Reshaping a nanobody against a TriTu family immunity protein

The surface this nanobody covers is a stretch of strands and adjoining loops on a TriTu family immunity protein from Lysinibacillus, where acidic and basic side chains lie beside hydrophobic ones.

Target sequence: MQESENILKDFEEWFVTVGKSSLKSPSAFDIEHILRPNGNHYYCLKIDFESNNSIARLTLWGEKSVYLEAIDLKNDKNFINENYFFSDLKELINKVLQFIKQLNDKDKMRKQSSLK

Starting nanobody: QVQLQESGGGLVQAGGSLRLSCAASGNPSTLKISGWYRQAPGKERELVASILEDYKIFYADSVKGRFTISRDNAKNTVYLQMNSLKPEDTAVYYCAALDGYYAGAHFPNEPWTIYWGQGTQVTVSS

Structure prediction before any mutation:
């Protein structure tokens, strides 16, 4: 229980202080703690993401699983729907950074120089 | 079944104001109106304002300070108040809504469905 809450708190601290800077502007996020009934401990951590071309969610459980979801607003199709188990915070962070890169890629119109 | 109806568009002089409304019908209990997008001729649709939750509000840089999004929970209706309108705001405005978004942690495999309204024309003359 306490160790499960520690992974949620450690990840949130990393995201707020470091990870959010990986989001391409303009992007918005919101963090919600979903509590057990009668409310004393985290059940899971949810982060919602919004941009011009995607809406996404990260759901993190203390039992070391993370669920990643995203819908592409240009074609109305879900393009991420993945559940991962991880061993430690470093592995989780790597998964989340790849998730953020996928979201950022949806907002790239063209990566080449200005005329192309 | 699910239908989103935009209203409140029209022709207005630069500097004027319009208020758009988006209401859901059909199966609104699981549906959340997420916000407003716009599409000008020859351009891609872009996010204008988002209100997935009452406290999760986002505005595009081009409209910050001029547009305000809000929700009336009693009517399940989302509004876009557009002030100080410019010719560059001329577009068809669409509202969007998500179904399945509130499935929560207990339904992680449920795909989201997005619904779009038919759009309302906003024309700002100089």

Residues are numbered sequentially along each chain, with no antibody numbering scheme. All structures and outcomes here are computed predictions, untested by experiment. Each design modifies the incumbent, the best design so far.

1. In the binder's CDR2, Ser50 hydrogen-bonds to target Glu50. Is S50K tolerated without loss of affinity? Result: No, predicted affinity falls sharply. No reliable pose emerges. Lysine complements glutamate in charge, but may be too long for this spot.

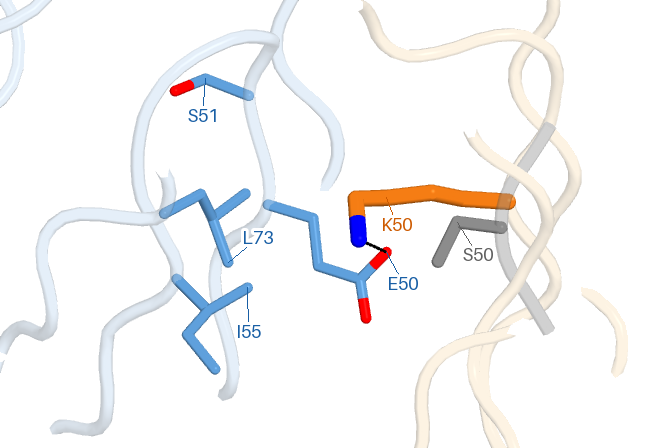
S50K beside target Glu50, Ser51, Ile55 and Leu73, with the old side chain gray, the new one orange and target residues blue. In every panel, a dashed line is a polar contact in that particular model; some don't hold up in repeat predictions, and the text doesn't count them.

2. Pro111 in CDR3 only grazes target Asn78. Does P111L damage the interface? Result: No, it likely benefits binding, and this design becomes the incumbent. Leu111 rests against target Asn78 and Asn81, while binder His106 replaces Ala105 against target Trp61. Leucine probably reaches surface that proline cannot.

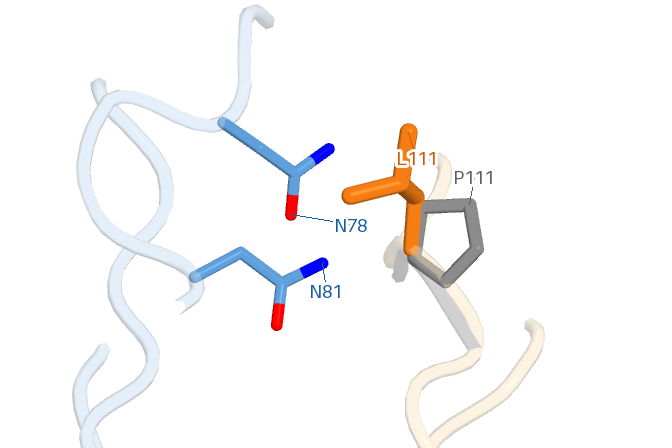
P111L with target Asn78 and Asn81.

3. Lys56 in CDR2 forms salt bridges with target Asp30 and Glu32. In CDR3, Tyr101 hydrogen-bonds to target Asp48 and Arg57, and Ala105 skims target Ile34, Arg57 and Thr59. What is the verdict on K56S, Y101S and A105R together: tighter, looser or the same? Result: Much looser, by prediction. The binder cannot be placed with confidence. Losing polar partners is a plausible cause, but no single swap can be blamed.

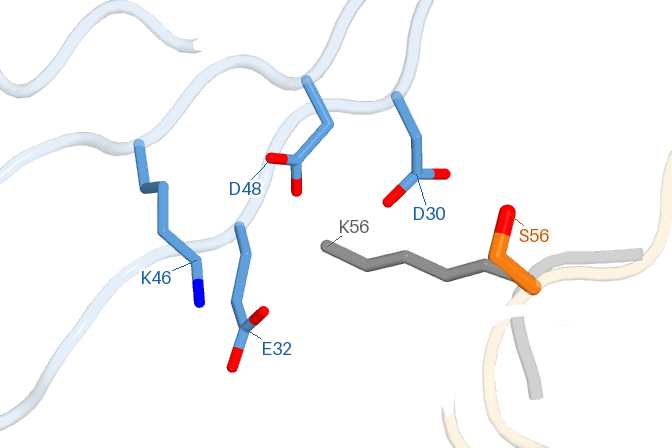
K56S laid onto the earlier design's pose, with target Asp30, Glu32, Lys46 and Asp48.

4. Pro108 in CDR3 lightly touches target Tyr67. What is the call on P108R: keep, cut or indifferent? Result: Cut; modelled binding worsens. Arg108 finds no lasting partner, and the loop may miss proline's rigidity.

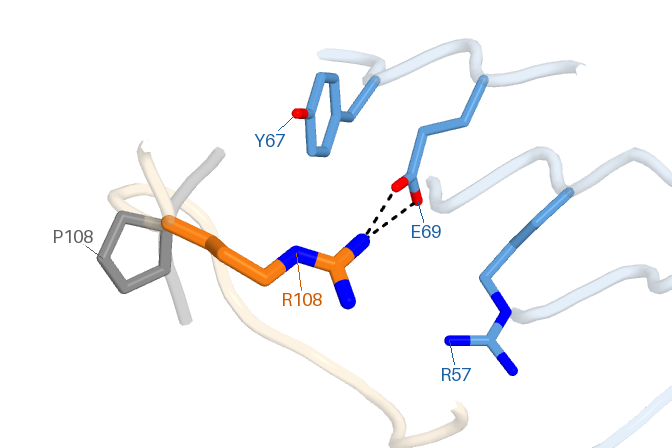
P108R with target Arg57, Tyr67 and Glu69.

5. Phe58 in CDR2 lies against target Ala28. In CDR3, Tyr101 bonds to target Asp48 and Arg57, and Asn109 brushes target Tyr67 and Asn81. Do F58L, Y101F and N109D make a worse binder than the incumbent? Result: Yes, it is predicted to bind far worse. There is no dependable pose to inspect. Removing the tyrosine hydroxyl may matter, though either other swap could contribute.

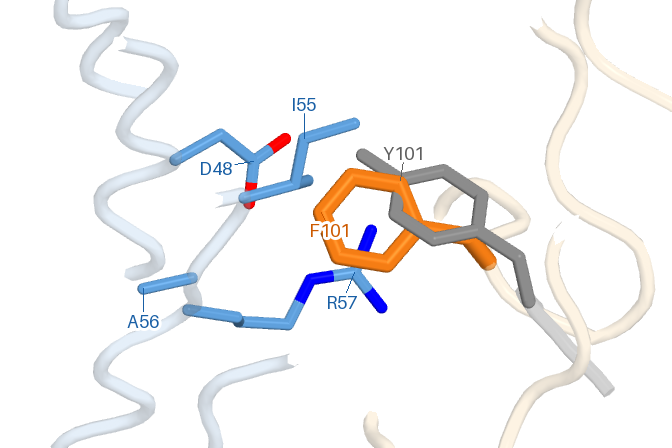
Y101F with target Asp48, Ile55, Ala56 and Arg57.

6. Besides making those hydrogen bonds, binder Tyr101 leans on target Arg57. Should the single swap Y101A be avoided? Result: Yes, computed binding drops steeply. Ala101 hardly reaches target Arg57. Binder Ser34 and Tyr37 gain hydrogen bonds to target Glu50, apparently too little to replace the ring and its hydroxyl.

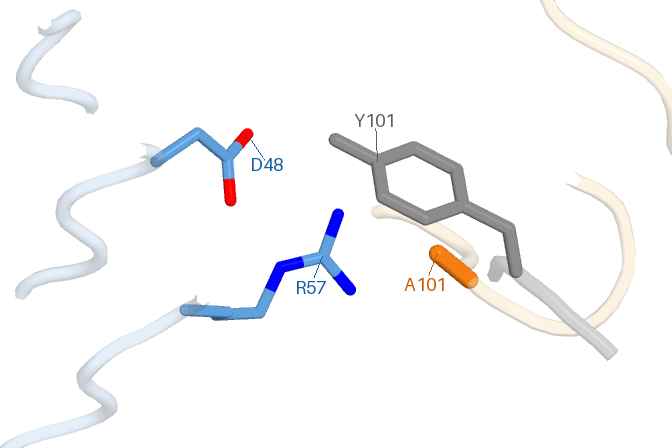
Y101A with target Asp48 and Arg57.

7. Y101H puts a smaller polar ring where binder Tyr101 meets target Asp48 and Arg57. Is it tolerated without loss of affinity? Result: No, much of the predicted affinity is lost. The pose shifts, His101 only grazes target Arg57, and binder Ser34 and Tyr37 again engage target Glu50. This incumbent seems to need tyrosine's full reach.

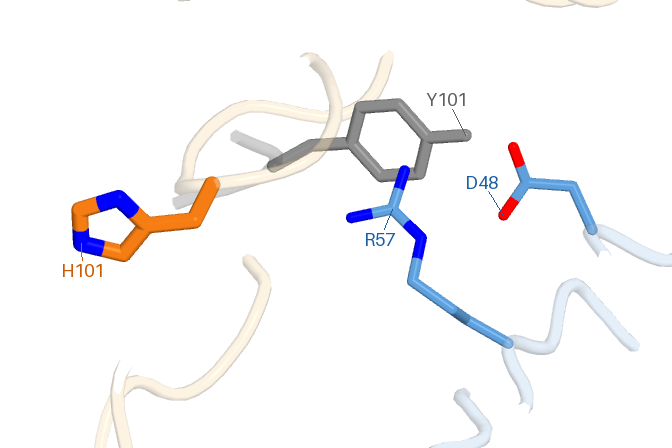
Y101H with target Asp48 and Arg57.

8. Leu52 in CDR2 just reaches target Glu50. In CDR3, Tyr102 has a backbone hydrogen bond to target Arg57, and Glu110 skims target Tyr67 and Glu69. Do L52F, Y102E and E110D damage the interface? Result: No, they likely benefit binding, and all three join Leu111 in the incumbent. Phe52 spreads across target Ala28, Phe29, Asp30, Asp48 and Glu50. Binder Glu102 has no stable contact, and Asp110 brushes target Tyr67 and Asn81. Binder Glu53 gains salt bridges to target Lys46 and Arg57 while nearing the like-charged Asp48, and binder Tyr101 loses its hydrogen bonds. The broad phenylalanine ring may explain the gain, but its effect is not isolated.

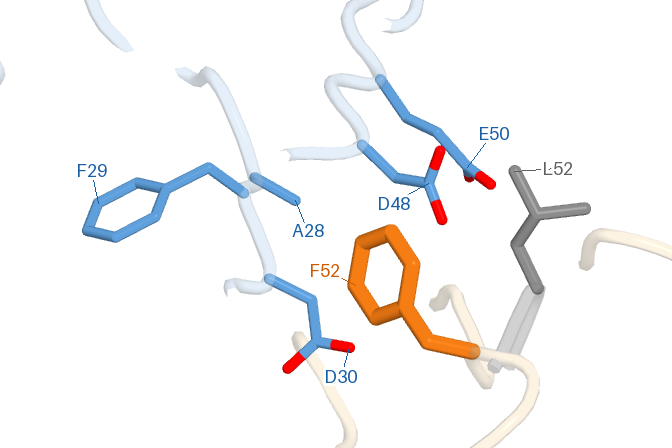
L52F, with the old binder laid onto the new pose, beside target Ala28, Phe29, Asp30, Asp48 and Glu50.

9. In CDR2, Asp54 sits near the like charges of target Asp30 and Glu32, and Phe58 covers target Ala28. Phe107 in CDR3 has no regular partner. With D54R, F58N and F107M, is binding tighter, looser or the same? Result: Far looser in the model. Arg54 pairs with neither acid, Asn58 still meets target Ala28, and Met107 makes a backbone hydrogen bond to target Tyr67. Binder Tyr101 regains target Asp48, but Glu53 loses its bridge to target Arg57. These mixed changes do not clearly explain so large a drop.

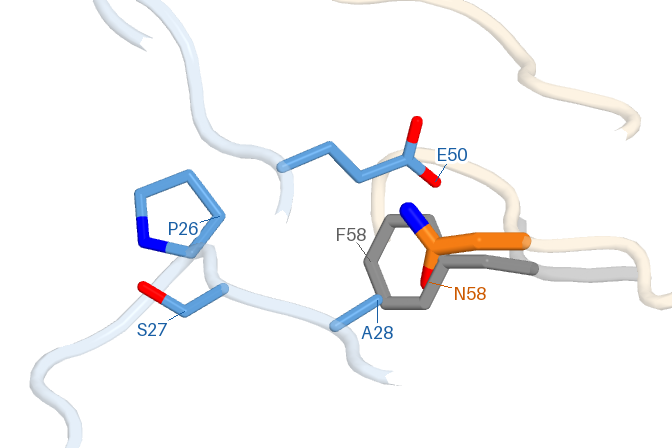
F58N with target Pro26, Ser27, Ala28 and Glu50.

10. Ile114 in CDR3 nestles against target Ile71 and Asp76. Keep, cut or indifferent for I114P? Result: Cut; predicted binding worsens. Pro114 retains both neighbours, and binder Ile33 and Tyr37 gain contacts. However, binder Trp112 loses its hydrogen bond to target Glu69, Glu53 its bridge to target Arg57, and Phe52 its contact with target Glu50. Proline's constrained backbone may disturb the wider fit.

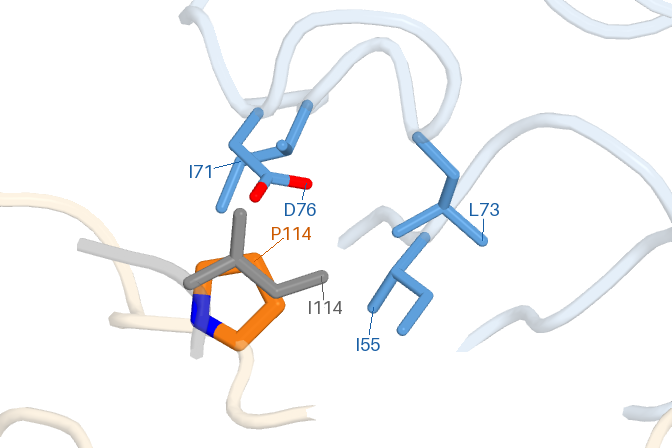
I114P with target Ile55, Ile71, Leu73 and Asp76.

11. In CDR2, Ser50 bonds to target Glu50, Phe52 covers the adjoining strand patch, and Asp54 lies near target Asp30 and Glu32. Is the binder worse than the incumbent after S50K, F52Y and D54E? Result: Yes, it is expected to bind far worse. Lys50 forms a salt bridge with target Glu50, and Tyr52 hydrogen-bonds to that glutamate but packs only against target Asp30. Binder Glu54 has no lasting partner, Leu47 leaves target Ser51, and Glu53 loses target Lys46. The new polar bonds seemingly cannot repay these losses.

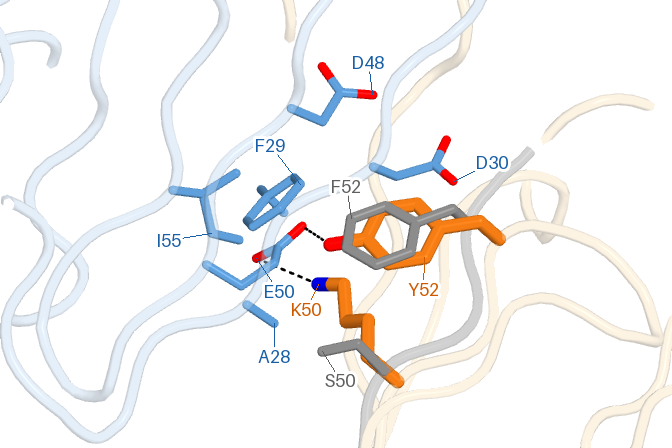
F52Y and S50K with target Ala28, Phe29, Asp30, Asp48, Glu50 and Ile55.

12. Ser34 in CDR1 grazes target Glu50 and Ile55, and binder Ser50 and Phe52 meet the same glutamate. Should the combination S34W, S50K and F52R be avoided? Result: Yes, predicted binding drops heavily. No trustworthy pose results. Three large side chains may crowd one site, although S50K alone already fares this badly in the starting binder.

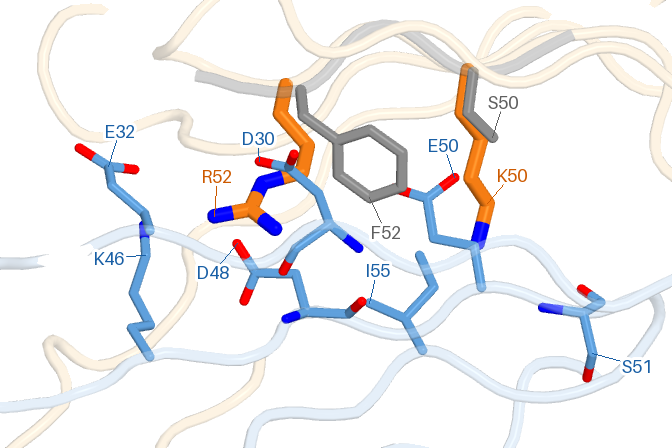
F52R and S50K laid onto the earlier design's pose, with target residues including Asp30, Asp48 and Glu50.

13. Binder Phe107 makes no persistent contact with the target. Is F107Y tolerated without loss of affinity? Result: Yes, predicted affinity is about unchanged, and the incumbent stays. Tyr107 is equally unengaged, which probably explains the tolerance. Binder Tyr101 regains its bond to target Asp48 without evident benefit.

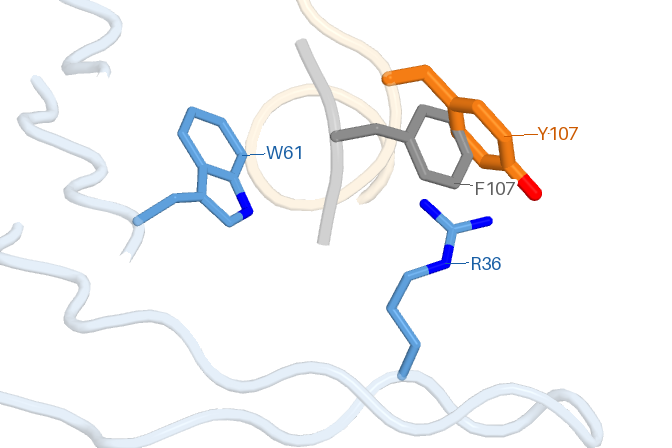
F107Y with target Arg36 and Trp61.

14. Binder Leu111 rests on target Asn78 and Asn81. Does L111D damage the interface? Result: Yes, binding likely suffers. Asp111 holds neither asparagine, binder Trp112 loses its backbone hydrogen bond to target Asn78, and Glu53 loses its bridge to target Arg57. Although polar, this patch appears to reward leucine's packing over a short, charged side chain.

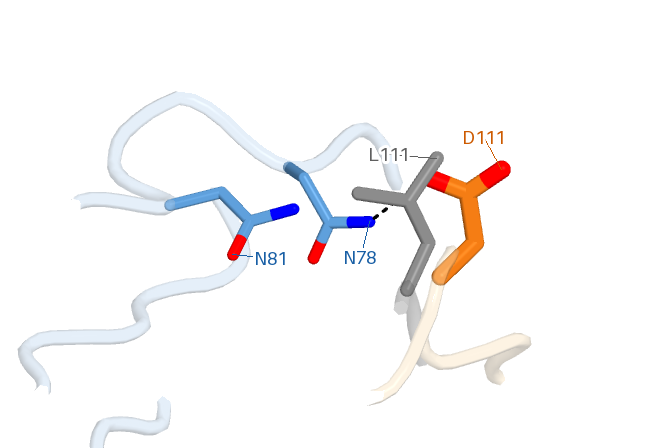
L111D with target Asn78 and Asn81.

15. Binder Phe52 spans its strand patch, while in CDR3 His106 brushes target Trp61 and Leu111 covers target Asn78 and Asn81. What is the verdict on F52H, H106K and L111F: tighter, looser or the same? Result: Much looser, as computed. His52 makes just a hydrogen bond to target Glu50, Lys106 skims target Trp61, and Phe111 keeps only target Asn78. Binder Glu53 loses its salt bridges. Reduced packing and charge pairing probably both contribute.

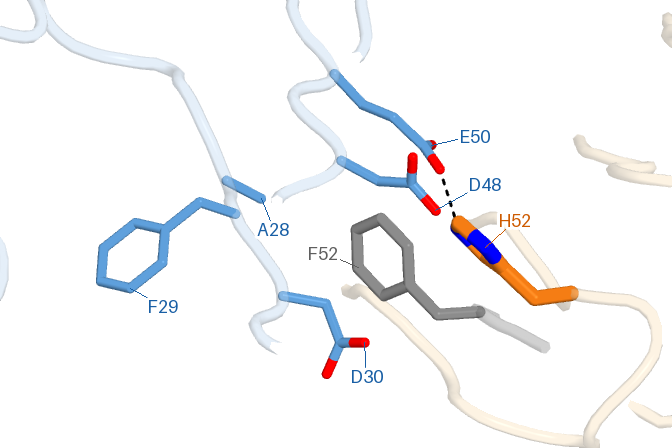
F52H with target Ala28, Phe29, Asp30, Asp48 and Glu50.

16. Binder Asp110 lightly touches target Tyr67 and Asn81. What is the call on restoring glutamate with D110E: keep, cut or indifferent? Result: Indifferent; modelled binding is about flat, so the incumbent stays. Glu110 makes a backbone hydrogen bond to target Tyr67, and binder Tyr101 bonds to target Asp48 again. This suggests that design 8 owes its gain mainly to L52F, Y102E or both.

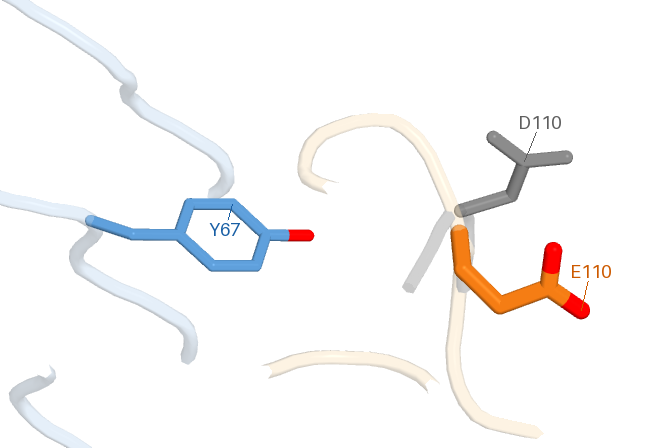
D110E with target Tyr67.

The best overall is design 8, carrying L52F, Y102E, E110D and P111L. It is predicted to bind far better than the starting nanobody, through a confidently modelled interface.

Final sequence: QVQLQESGGGLVQAGGSLRLSCAASGNPSTLKISGWYRQAPGKERELVASIFEDYKIFYADSVKGRFTISRDNAKNTVYLQMNSLKPEDTAVYYCAALDGYEAGAHFPNDLWTIYWGQGTQVTVSS

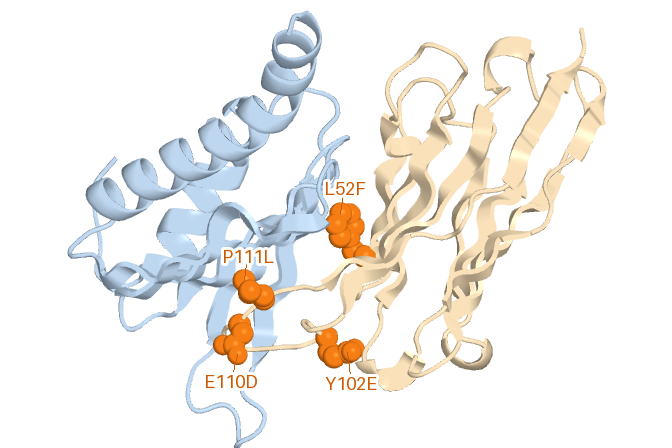
The final complex, with the target pale blue, the binder pale orange and side chains that differ from the start as orange spheres.

What does this target want? The predictions favor close packing across its strands: phenylalanine at binder position 52 over the patch around target Asp30 and Asp48, and leucine at 111 against target Asn78 and Asn81. Binder Leu98, Trp112, Ile114 and Trp116 cover the hydrophobic surface of target Ile55, Ile71 and Leu73, though only position 114 is probed by a swap.

Among polar binder residues, the predictions favor a small Ser50 bonding to target Glu50, and Glu53 pairing with target Lys46 and Arg57. They also favor keeping binder Tyr101, although its swaps all precede the final design, which lacks its hydrogen bonds. Binder positions 107 and 110 accept conservative swaps. The predictions argue against lysine at binder position 50, arginine at 108, aspartate at 111 and proline at 114, and against adding positive charge merely because the target has acids nearby.